# Varying a minibinder against a biotin ligase

The target was biotin--[biotin carboxyl-carrier protein] ligase from Alphaproteobacteria, an enzyme that attaches biotin to a carrier protein. Its binding site combined a largely hydrophobic helical patch, exposed strand backbone and flanking arginines.

Target sequence: MSQAWPVHHLGTIDSTNSEAKRRAAAGAIADCWLVAEQQSAGRGRLQRAWISPPGNLFATALFREPGGMAVAIRLPFAAALAVSDVAVQLAPGTDARLKWPNDVRIDGAKLSGILIETGSHADSVWVAAGIGINVSHVPDSAGQSATCIAALRGDTAVTTDMVLEALRAAFARRLEQARGGFASLRTDWLERAEGLGATIRVTAAGEPIEGVFEDMDASGALVLRLPNGVLQTIRAGDVDLVRKV

The starting design was a helical minibinder of 94 residues: GPHITAEQAFLIRQILLMLMQQTDDEEMYKELQKLLYMFEDIYDHYLADPDDPEIKEELEEFQEKFDELKEKFPDPNFEPMYKYLDELVEEILS

The two are predicted to dock like this:
């Protein structure tokens, strides 16, 4: 069970995902959690930085996945659900929402960053599931709205250790769910999807379309109800899942 | 003719998106994005007319473009994703 995996505290490091990849490249993968107090080169998608000051959680679950890529492909959803579980547990009454691919947001404010990296391990894969959670500090993300667990609770008693223990438990449950298939993950993800039941705007290759976000079908297509009552499926395009105007 | 399940379409989409998230190469990112849109167009066509013989040709073109991408951007850490996407497309075409 992943919550029983040892925790290695790394102090200040470039990133926990970079350390995970170095350990995987060295050939000895023992399932573990890697935790930094501070990251000097925190990583997001496509060379984007993840601002990593002390007081926030920077963790990577490094493990071998016997289910291979079939399980690994589900882990962005599982990790996002796990972070939303942590938010609900430690800040009851918050409305944690999921914006694809891996944004956990509270009222449109970003709570976490998730970066899943994989590589070959014998006849299967290793996984580095990198999870940053804002705990006591809201980083200045230059135009991005952000929040942290302490702000959501309205107090400063929450610690990174409390968040880590909640995350280890939640990730263990969501990893087992992911190993069991996608269907139940999709159901839980949809229950927390940002914009479900609300009017959203979709910008595809053509004209923008507005409608009520009623569903996401089994293929991952958005199902919109247009003002005239017709259902339309959207399979590609830029989606603004939340509209406040 | 080819048979595309909703689950296969989901998996192909997610593999392409995961590769886009993991690559630090801007050209690879753009090529992956083109493949994603190409596949979504193929799947929309399939749902509208699953018996259209053009769907097989479109899938084979997608497969060829993906083969070209893999050749241009070899990376041991991407190989599991490359292999799994190949398997999904082969299932659809079989």
């Amino acid at each position: 069970m992943s919550q029983a995996w040892p925790v290695h505290h790394l102090g200040t490091i470039d990133s926990t995902n970079s350390e995970a990849k170095r350990r995987a490249a060295a050939g000895a993968i023992a399932d573990c959690w890697l935790v930094a107090e501070q990251q000097s080169a925190g990583r997001g998608r496509l060379q984007r930085a993840w601002i990593s000051p002390p007081g926030n959680l920077f963790a990577t679950a490094l493990f071998r996945e016997p289910g291979g890529m079939a399980v690994a492909i589900r882990l962005p959803f599982a990790a996002a659900l796990a972070v939303s579980d942590v938010a609900v547990q430690l800040a009851p009454g918050t409305d944690a929402r999921l914006k694809w691919p891996n944004d956990v947001r509270i009222d449109g404010a970003k709570l976490s960053g998730i970066l899943i990296e994989t590589g070959s391990h014998a006849d299967s894969v290793w996984v580095a599931a990198g999870i940053g959670i804002n705990v006591s500090h809201v980083p200045d993300s230059a135009g991005q709205s952000a929040t942290c667990i302490a702000a959501l609770r309205g107090d400063t008693a929450v610690t990174t250790d409390m968040v880590l223990e909640a995350l280890r438990a939640a990730f263990a449950r969501r990893l087992e769910q992911a190993r069991g298939g996608f269907a139940s993950l999709r159901t839980d993800w949809l229950e927390r999807a940002e914009g479900l039941g609300a009017t959203i705007r979709v910008t595809a290759a053509g004209e923008p379309i507005e409608g009520v976000f009623e569903d996401m079908d089994a293929s991952g297509a958005l199902v919109l109800r247009l003002p005239n009552g017709v259902l339309q499926t959207i399979r590609a395009g830029d989606v603004d899942l939340v509209r406040k105007v | 003719g080819p048979h595309i399940t909703a689950e296969q379409a989901f998996l192909i989409r997610q593999i392409l998106l995961m590769l886009m998230q993991q690559t630090d190469d801007e050209e690879m990112y753009k090529e992956l994005q083109k493949l994603l849109y190409m596949f979504e167009d193929i799947y929309d066509h399939y749902l509208a007319d699953p018996d259209d013989p053009e769907i097989k040709e479109e899938l084979e073109e997608f497969q060829e473009k993906f083969d070209e991408l893999k050749e241009k951007f070899p990376d041991p850490n991407f190989e599991p994703m490359y292999k799994y996407l190949d398997e999904l497309v082969e299932e659809i075409l079989s």

All structures and binding effects described here were computed, and only experiments could confirm them. Each mutant was compared with the parent sequence, the best design up to that point, and replaced it only if predicted to bind better.

## 1. Glutamate 40 to alanine

Changing glutamate 40 to alanine gave a better predicted binder. In the binder's second helix, Glu40 had touched target Arg235 without forming a salt bridge. Alanine kept the contact, perhaps sparing the cost of partly burying a carboxylate, and binder Phe10 gained contact with target Arg74. The change was carried forward.

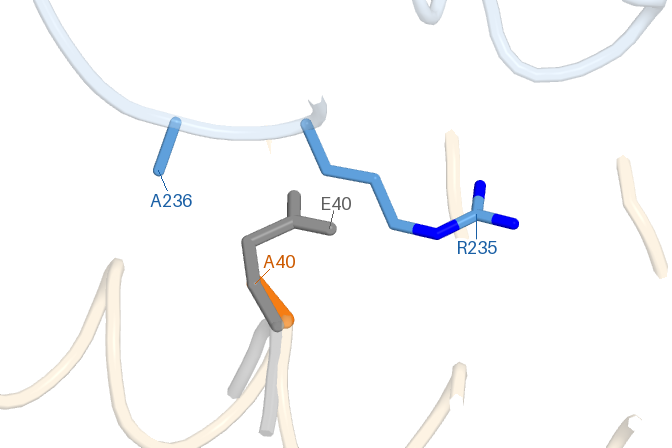
Glutamate 40 (gray) to alanine (orange), with target Arg235 and Ala236 in blue. These views use one predicted model apiece and draw its polar contacts as dashes; the text counts only contacts that most of the models share.

## 2. Tyrosine 37 to threonine

Once tyrosine 37 was changed to threonine, predicted binding became neither tighter nor weaker. The ring had reached from the second helix to target Ala205, Ala236 and Gly237, whereas threonine made no lasting contact. Those interactions apparently contributed little.

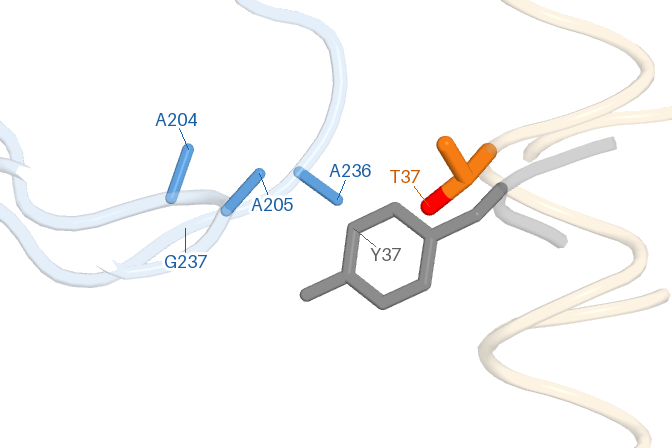
Tyrosine 37 to threonine, with target Ala205, Ala236 and Gly237.

## 3. Proline 80 to valine

With proline 80 changed to valine, computed binding stayed put. Valine preserved the fourth helix's contacts with target Met69, Ser120 and Val125, adding Gly119 and a backbone hydrogen bond to Ser120. Despite these and small gains elsewhere, no net benefit emerged.

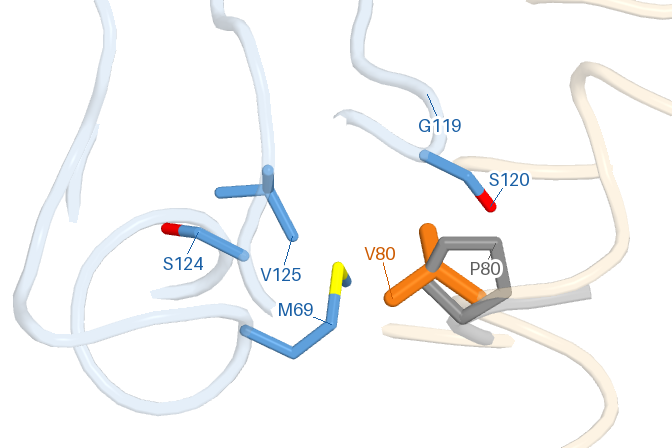
Proline 80 to valine, with target Met69, Gly119, Ser120 and Val125.

## 4. Tyrosine 29 to isoleucine

After the change of tyrosine 29 to isoleucine, the modelled interface was plausibly as stable as before. Tyrosine, in the second helix, had rested against target Leu46. The shorter isoleucine lost this contact, which therefore seemed dispensable.

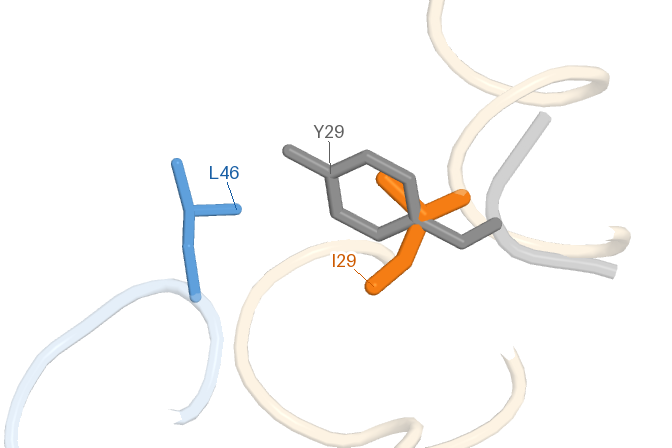
Tyrosine 29 to isoleucine, with target Leu46.

## 5. Phenylalanine 10 to asparagine

Changing phenylalanine 10 to asparagine gave a worse predicted binder. From the first helix, the ring had nestled among target Ile73, Arg74, Phe77, Phe182 and Ser219. Asparagine retained only Ser219, and binder Tyr84 lost target Ala70. A small polar amide probably could not replace an aromatic ring in this largely hydrophobic pocket.

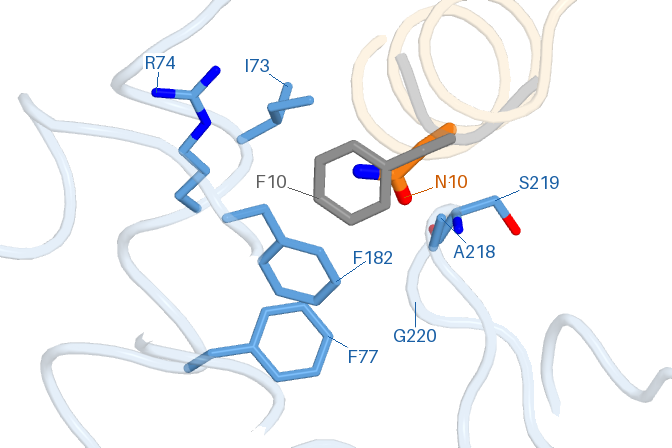
Phenylalanine 10 to asparagine, with target Ile73, Phe77, Phe182 and Ser219.

## 6. Tyrosine 37 to tryptophan

Once tyrosine 37 was changed to tryptophan, the binder was predicted to hold neither more nor less tightly. The larger ring kept target Ala205 but lost Ala236 and Gly237, again suggesting an undemanding position.

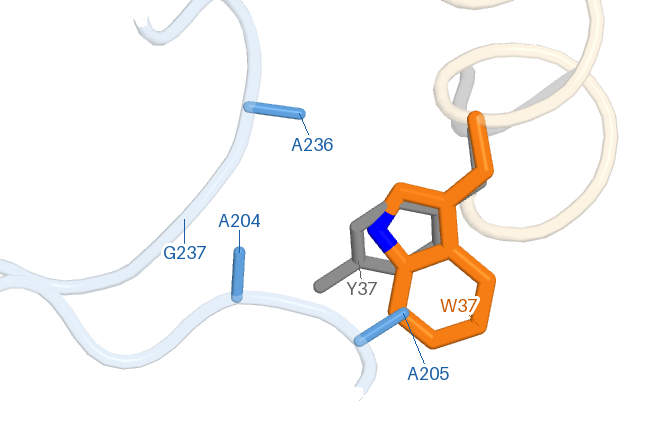
Tyrosine 37 to tryptophan, with target Ala205, Ala236 and Gly237.

## 7. Asparagine 77 to aspartate

Predicted binding held steady on changing asparagine 77 to aspartate. Both of these similarly shaped residues touched target Gly119 from the fourth helix, and the new charge formed no salt bridge.

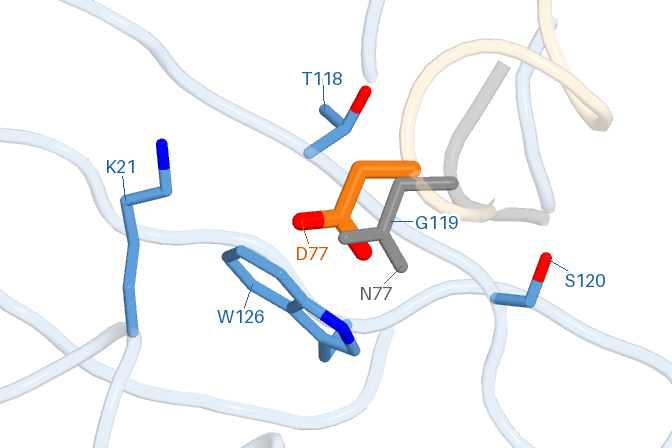
Asparagine 77 to aspartate, with target Lys21, Gly119 and Trp126.

## 8. Glutamine 22 to asparagine

After the change of glutamine 22 to asparagine, the modelled interface was plausibly more stable. Glutamine, in the first helix, had touched target Glu117 and hydrogen-bonded to Thr118. Asparagine kept Glu117 but bonded instead to the backbone of target Ile116, so the shorter amide may have fitted this strand better. Elsewhere, binder Tyr37 gained target Ala204, while binder Glu7 lost its salt bridge to target Arg74. This mutant became the parent sequence.

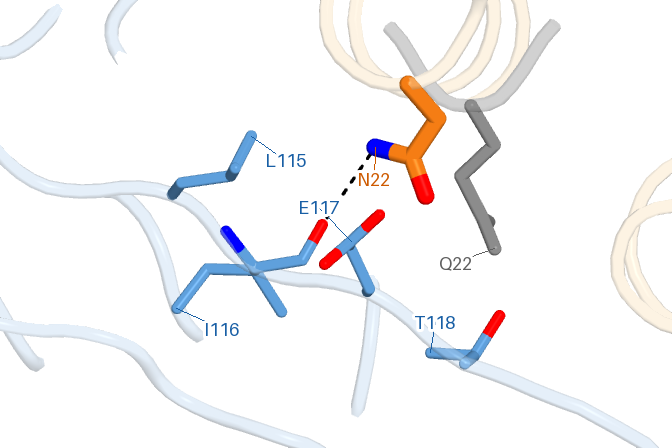
Glutamine 22 to asparagine, with target Ile116, Glu117 and Thr118.

## 9. Glutamine 21 to aspartate

Changing glutamine 21 to aspartate produced a better predicted binder. This first-helix glutamine had only grazed target Arg45 and Leu115. Aspartate lay against Arg45 and formed a salt bridge with it, a charge pairing that probably explained the gain. The change was retained.

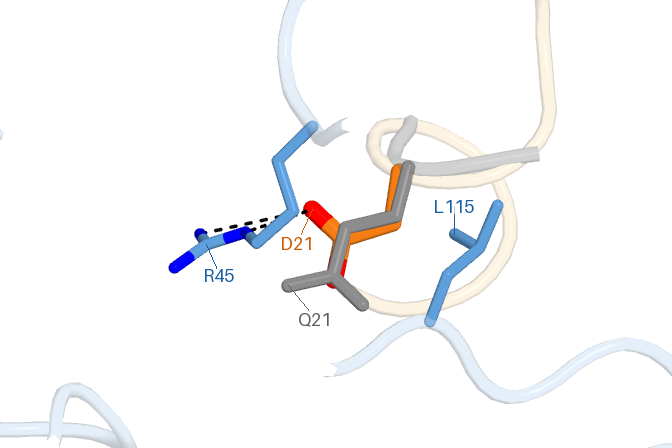
Glutamine 21 to aspartate, with target Arg45 and Leu115.

## 10. Tyrosine 43 to methionine

Once tyrosine 43 was changed to methionine, expected binding was neither stronger nor weaker. Both second-helix side chains leaned against target Arg235, suggesting that this contact did not require a ring.

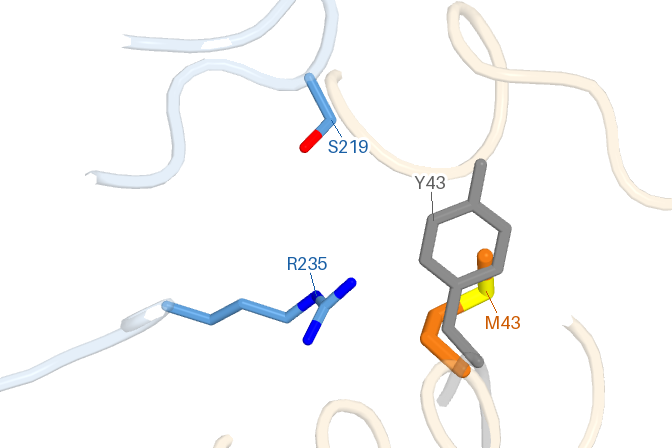
Tyrosine 43 to methionine, with target Ser219 and Arg235.

## 11. Arginine 13 to valine

With arginine 13 changed to valine, computed binding remained level. Arginine, in the first helix, had touched target Trp100 and hydrogen-bonded to the backbone of Arg235. Valine simply contacted Arg235, while a new hydrogen bond between binder Asp44 and target Thr233 may have offset the losses.

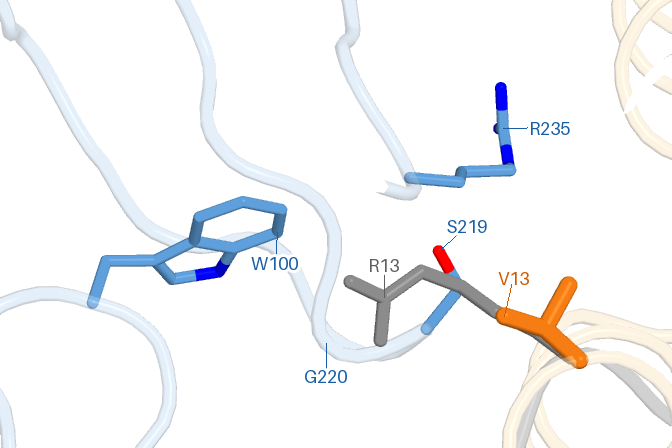
Arginine 13 to valine, with target Trp100 and Arg235.

## 12. Tyrosine 37 to phenylalanine

The change of tyrosine 37 to phenylalanine left the modelled interface plausibly just as stable. Without its hydroxyl, the ring kept target Ala204 and Ala236 but lost Ala205. Binder Phe10 and Leu11 also parted from target Arg74 and Ile73, respectively, at no evident cost.

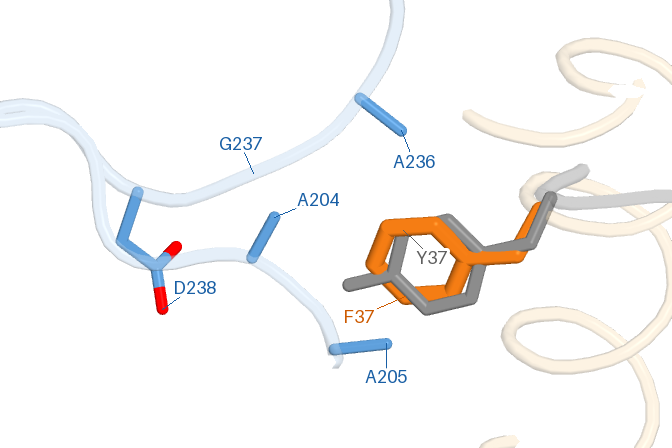
Tyrosine 37 to phenylalanine, with target Ala204, Ala205 and Ala236.

## 13. Leucine 36 to phenylalanine

Changing leucine 36 to phenylalanine gave a far worse predicted binder. Both residues touched target Ala236 from the second helix, but binder Phe10 lost target Arg74 and binder Met18 lost target Pro76. The bulky ring may have displaced the first helix, although the contacts alone did not explain so large a penalty.

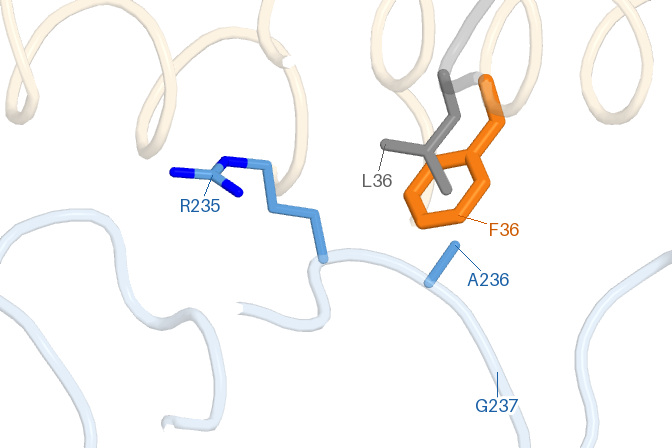
Leucine 36 to phenylalanine, with target Arg235, Ala236 and Gly237.

## 14. Leucine 11 to alanine

Once leucine 11 was changed to alanine, predicted binding became far tighter. Leucine had rested against target Ile73, which alanine scarcely reached. However, binder Phe10 now contacted Ile73, and binder Ala6 met target Ala218. Removing bulk perhaps let the first helix settle more closely. The change was carried forward.

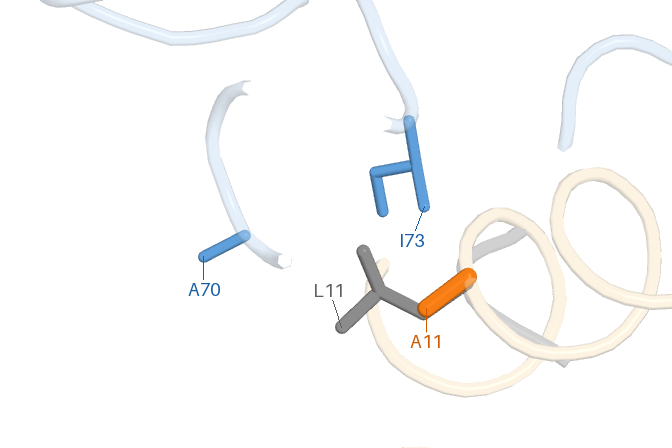
Leucine 11 to alanine, with target Ala70 and Ile73.

## 15. Tyrosine 37 to tryptophan

When tyrosine 37 was changed to tryptophan in the newer parent sequence, computed binding stayed put. Tryptophan kept target Ala205 and lost Ala204 and Ala236, so the position still appeared tolerant.

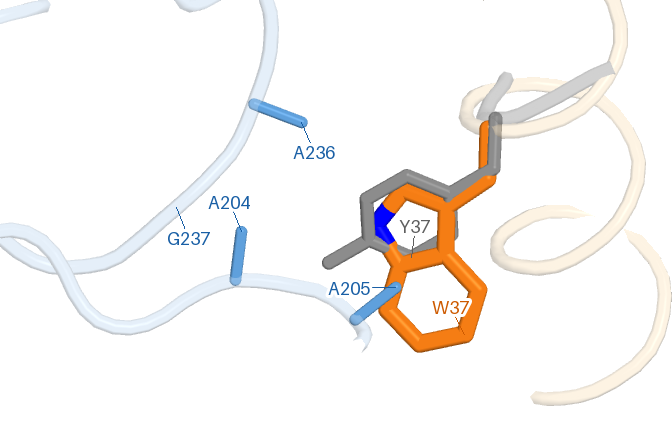
Tyrosine 37 to tryptophan, with target Ala204, Ala205 and Ala236.

## 16. Leucine 36 to valine

After the change of leucine 36 to valine, the modelled interface was plausibly as stable as before. Valine only brushed target Ala236, which leucine had contacted more fully, and binder Asp24 gained a backbone hydrogen bond to target Gln47. The position seemed to tolerate lost bulk better than added bulk.

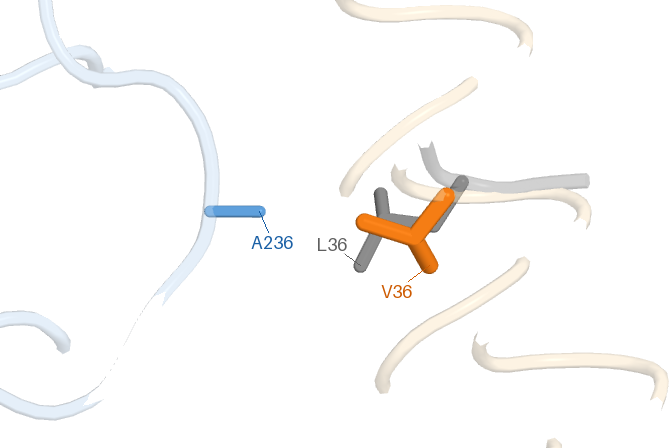
Leucine 36 to valine, with target Ala236.

## 17. Alanine 9 to phenylalanine

Changing alanine 9 to phenylalanine made no appreciable difference to predicted binding. Alanine had hardly reached target Ser219 from the first helix, whereas the ring met both Ser219 and Arg235. These polar neighbours probably offered little hydrophobic reward.

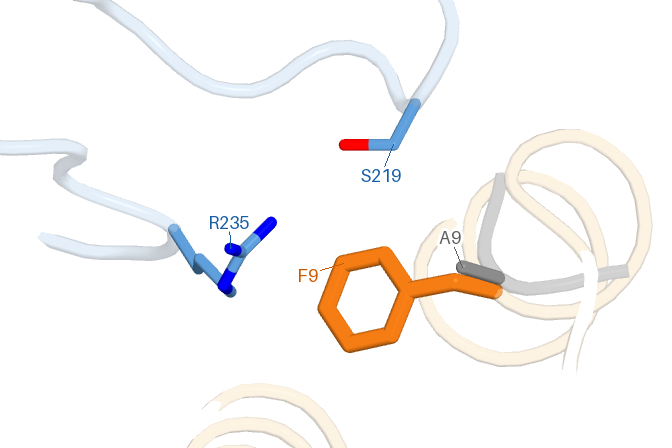
Alanine 9 to phenylalanine, with target Ser219 and Arg235.

## The final design and the target's preferences

The best design was mutant 14, predicted to bind far better than the start, with a confidently modelled interface. It combined glutamate 40 to alanine, glutamine 22 to asparagine, glutamine 21 to aspartate and leucine 11 to alanine.

Final sequence: GPHITAEQAFAIRQILLMLMDNTDDEEMYKELQKLLYMFADIYDHYLADPDDPEIKEELEEFQEKFDELKEKFPDPNFEPMYKYLDELVEEILS

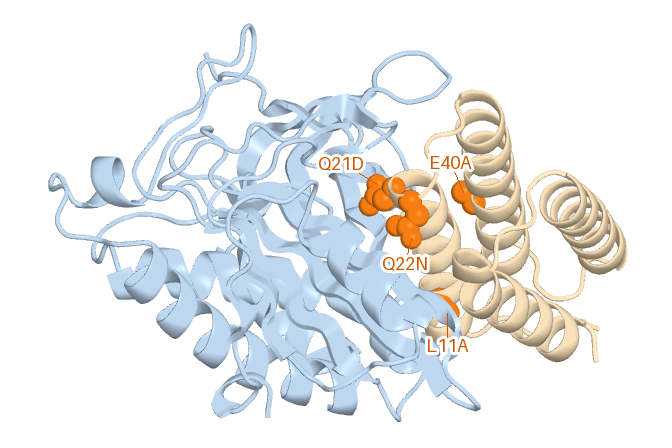
The final complex, with the target pale blue, the binder pale orange and side chains differing from the start as orange spheres.

The predictions favored a binder anchored by its first helix: an aromatic ring at position 10 against target Ile73, Phe77 and Phe182, a small residue at 11, a carboxylate at 21 facing target Arg45, and a short amide at 22 reaching the backbone of target Ile116. In the second helix, they favored alanine over glutamate at 40 and a modest aliphatic side chain at 36. Binder Met18, Met81 and Tyr84 covered hydrophobic surface, and binder Asp44 paired with target Arg235, but none of these was varied.

Binder positions 9, 13, 29, 37, 43, 77 and 80 tolerated the replacements tried, and extra contacts alone did not ensure a predicted gain. The features to avoid, according to the predictions, were a small polar residue at 10, leucine's bulk at 11 and an aromatic ring at 36.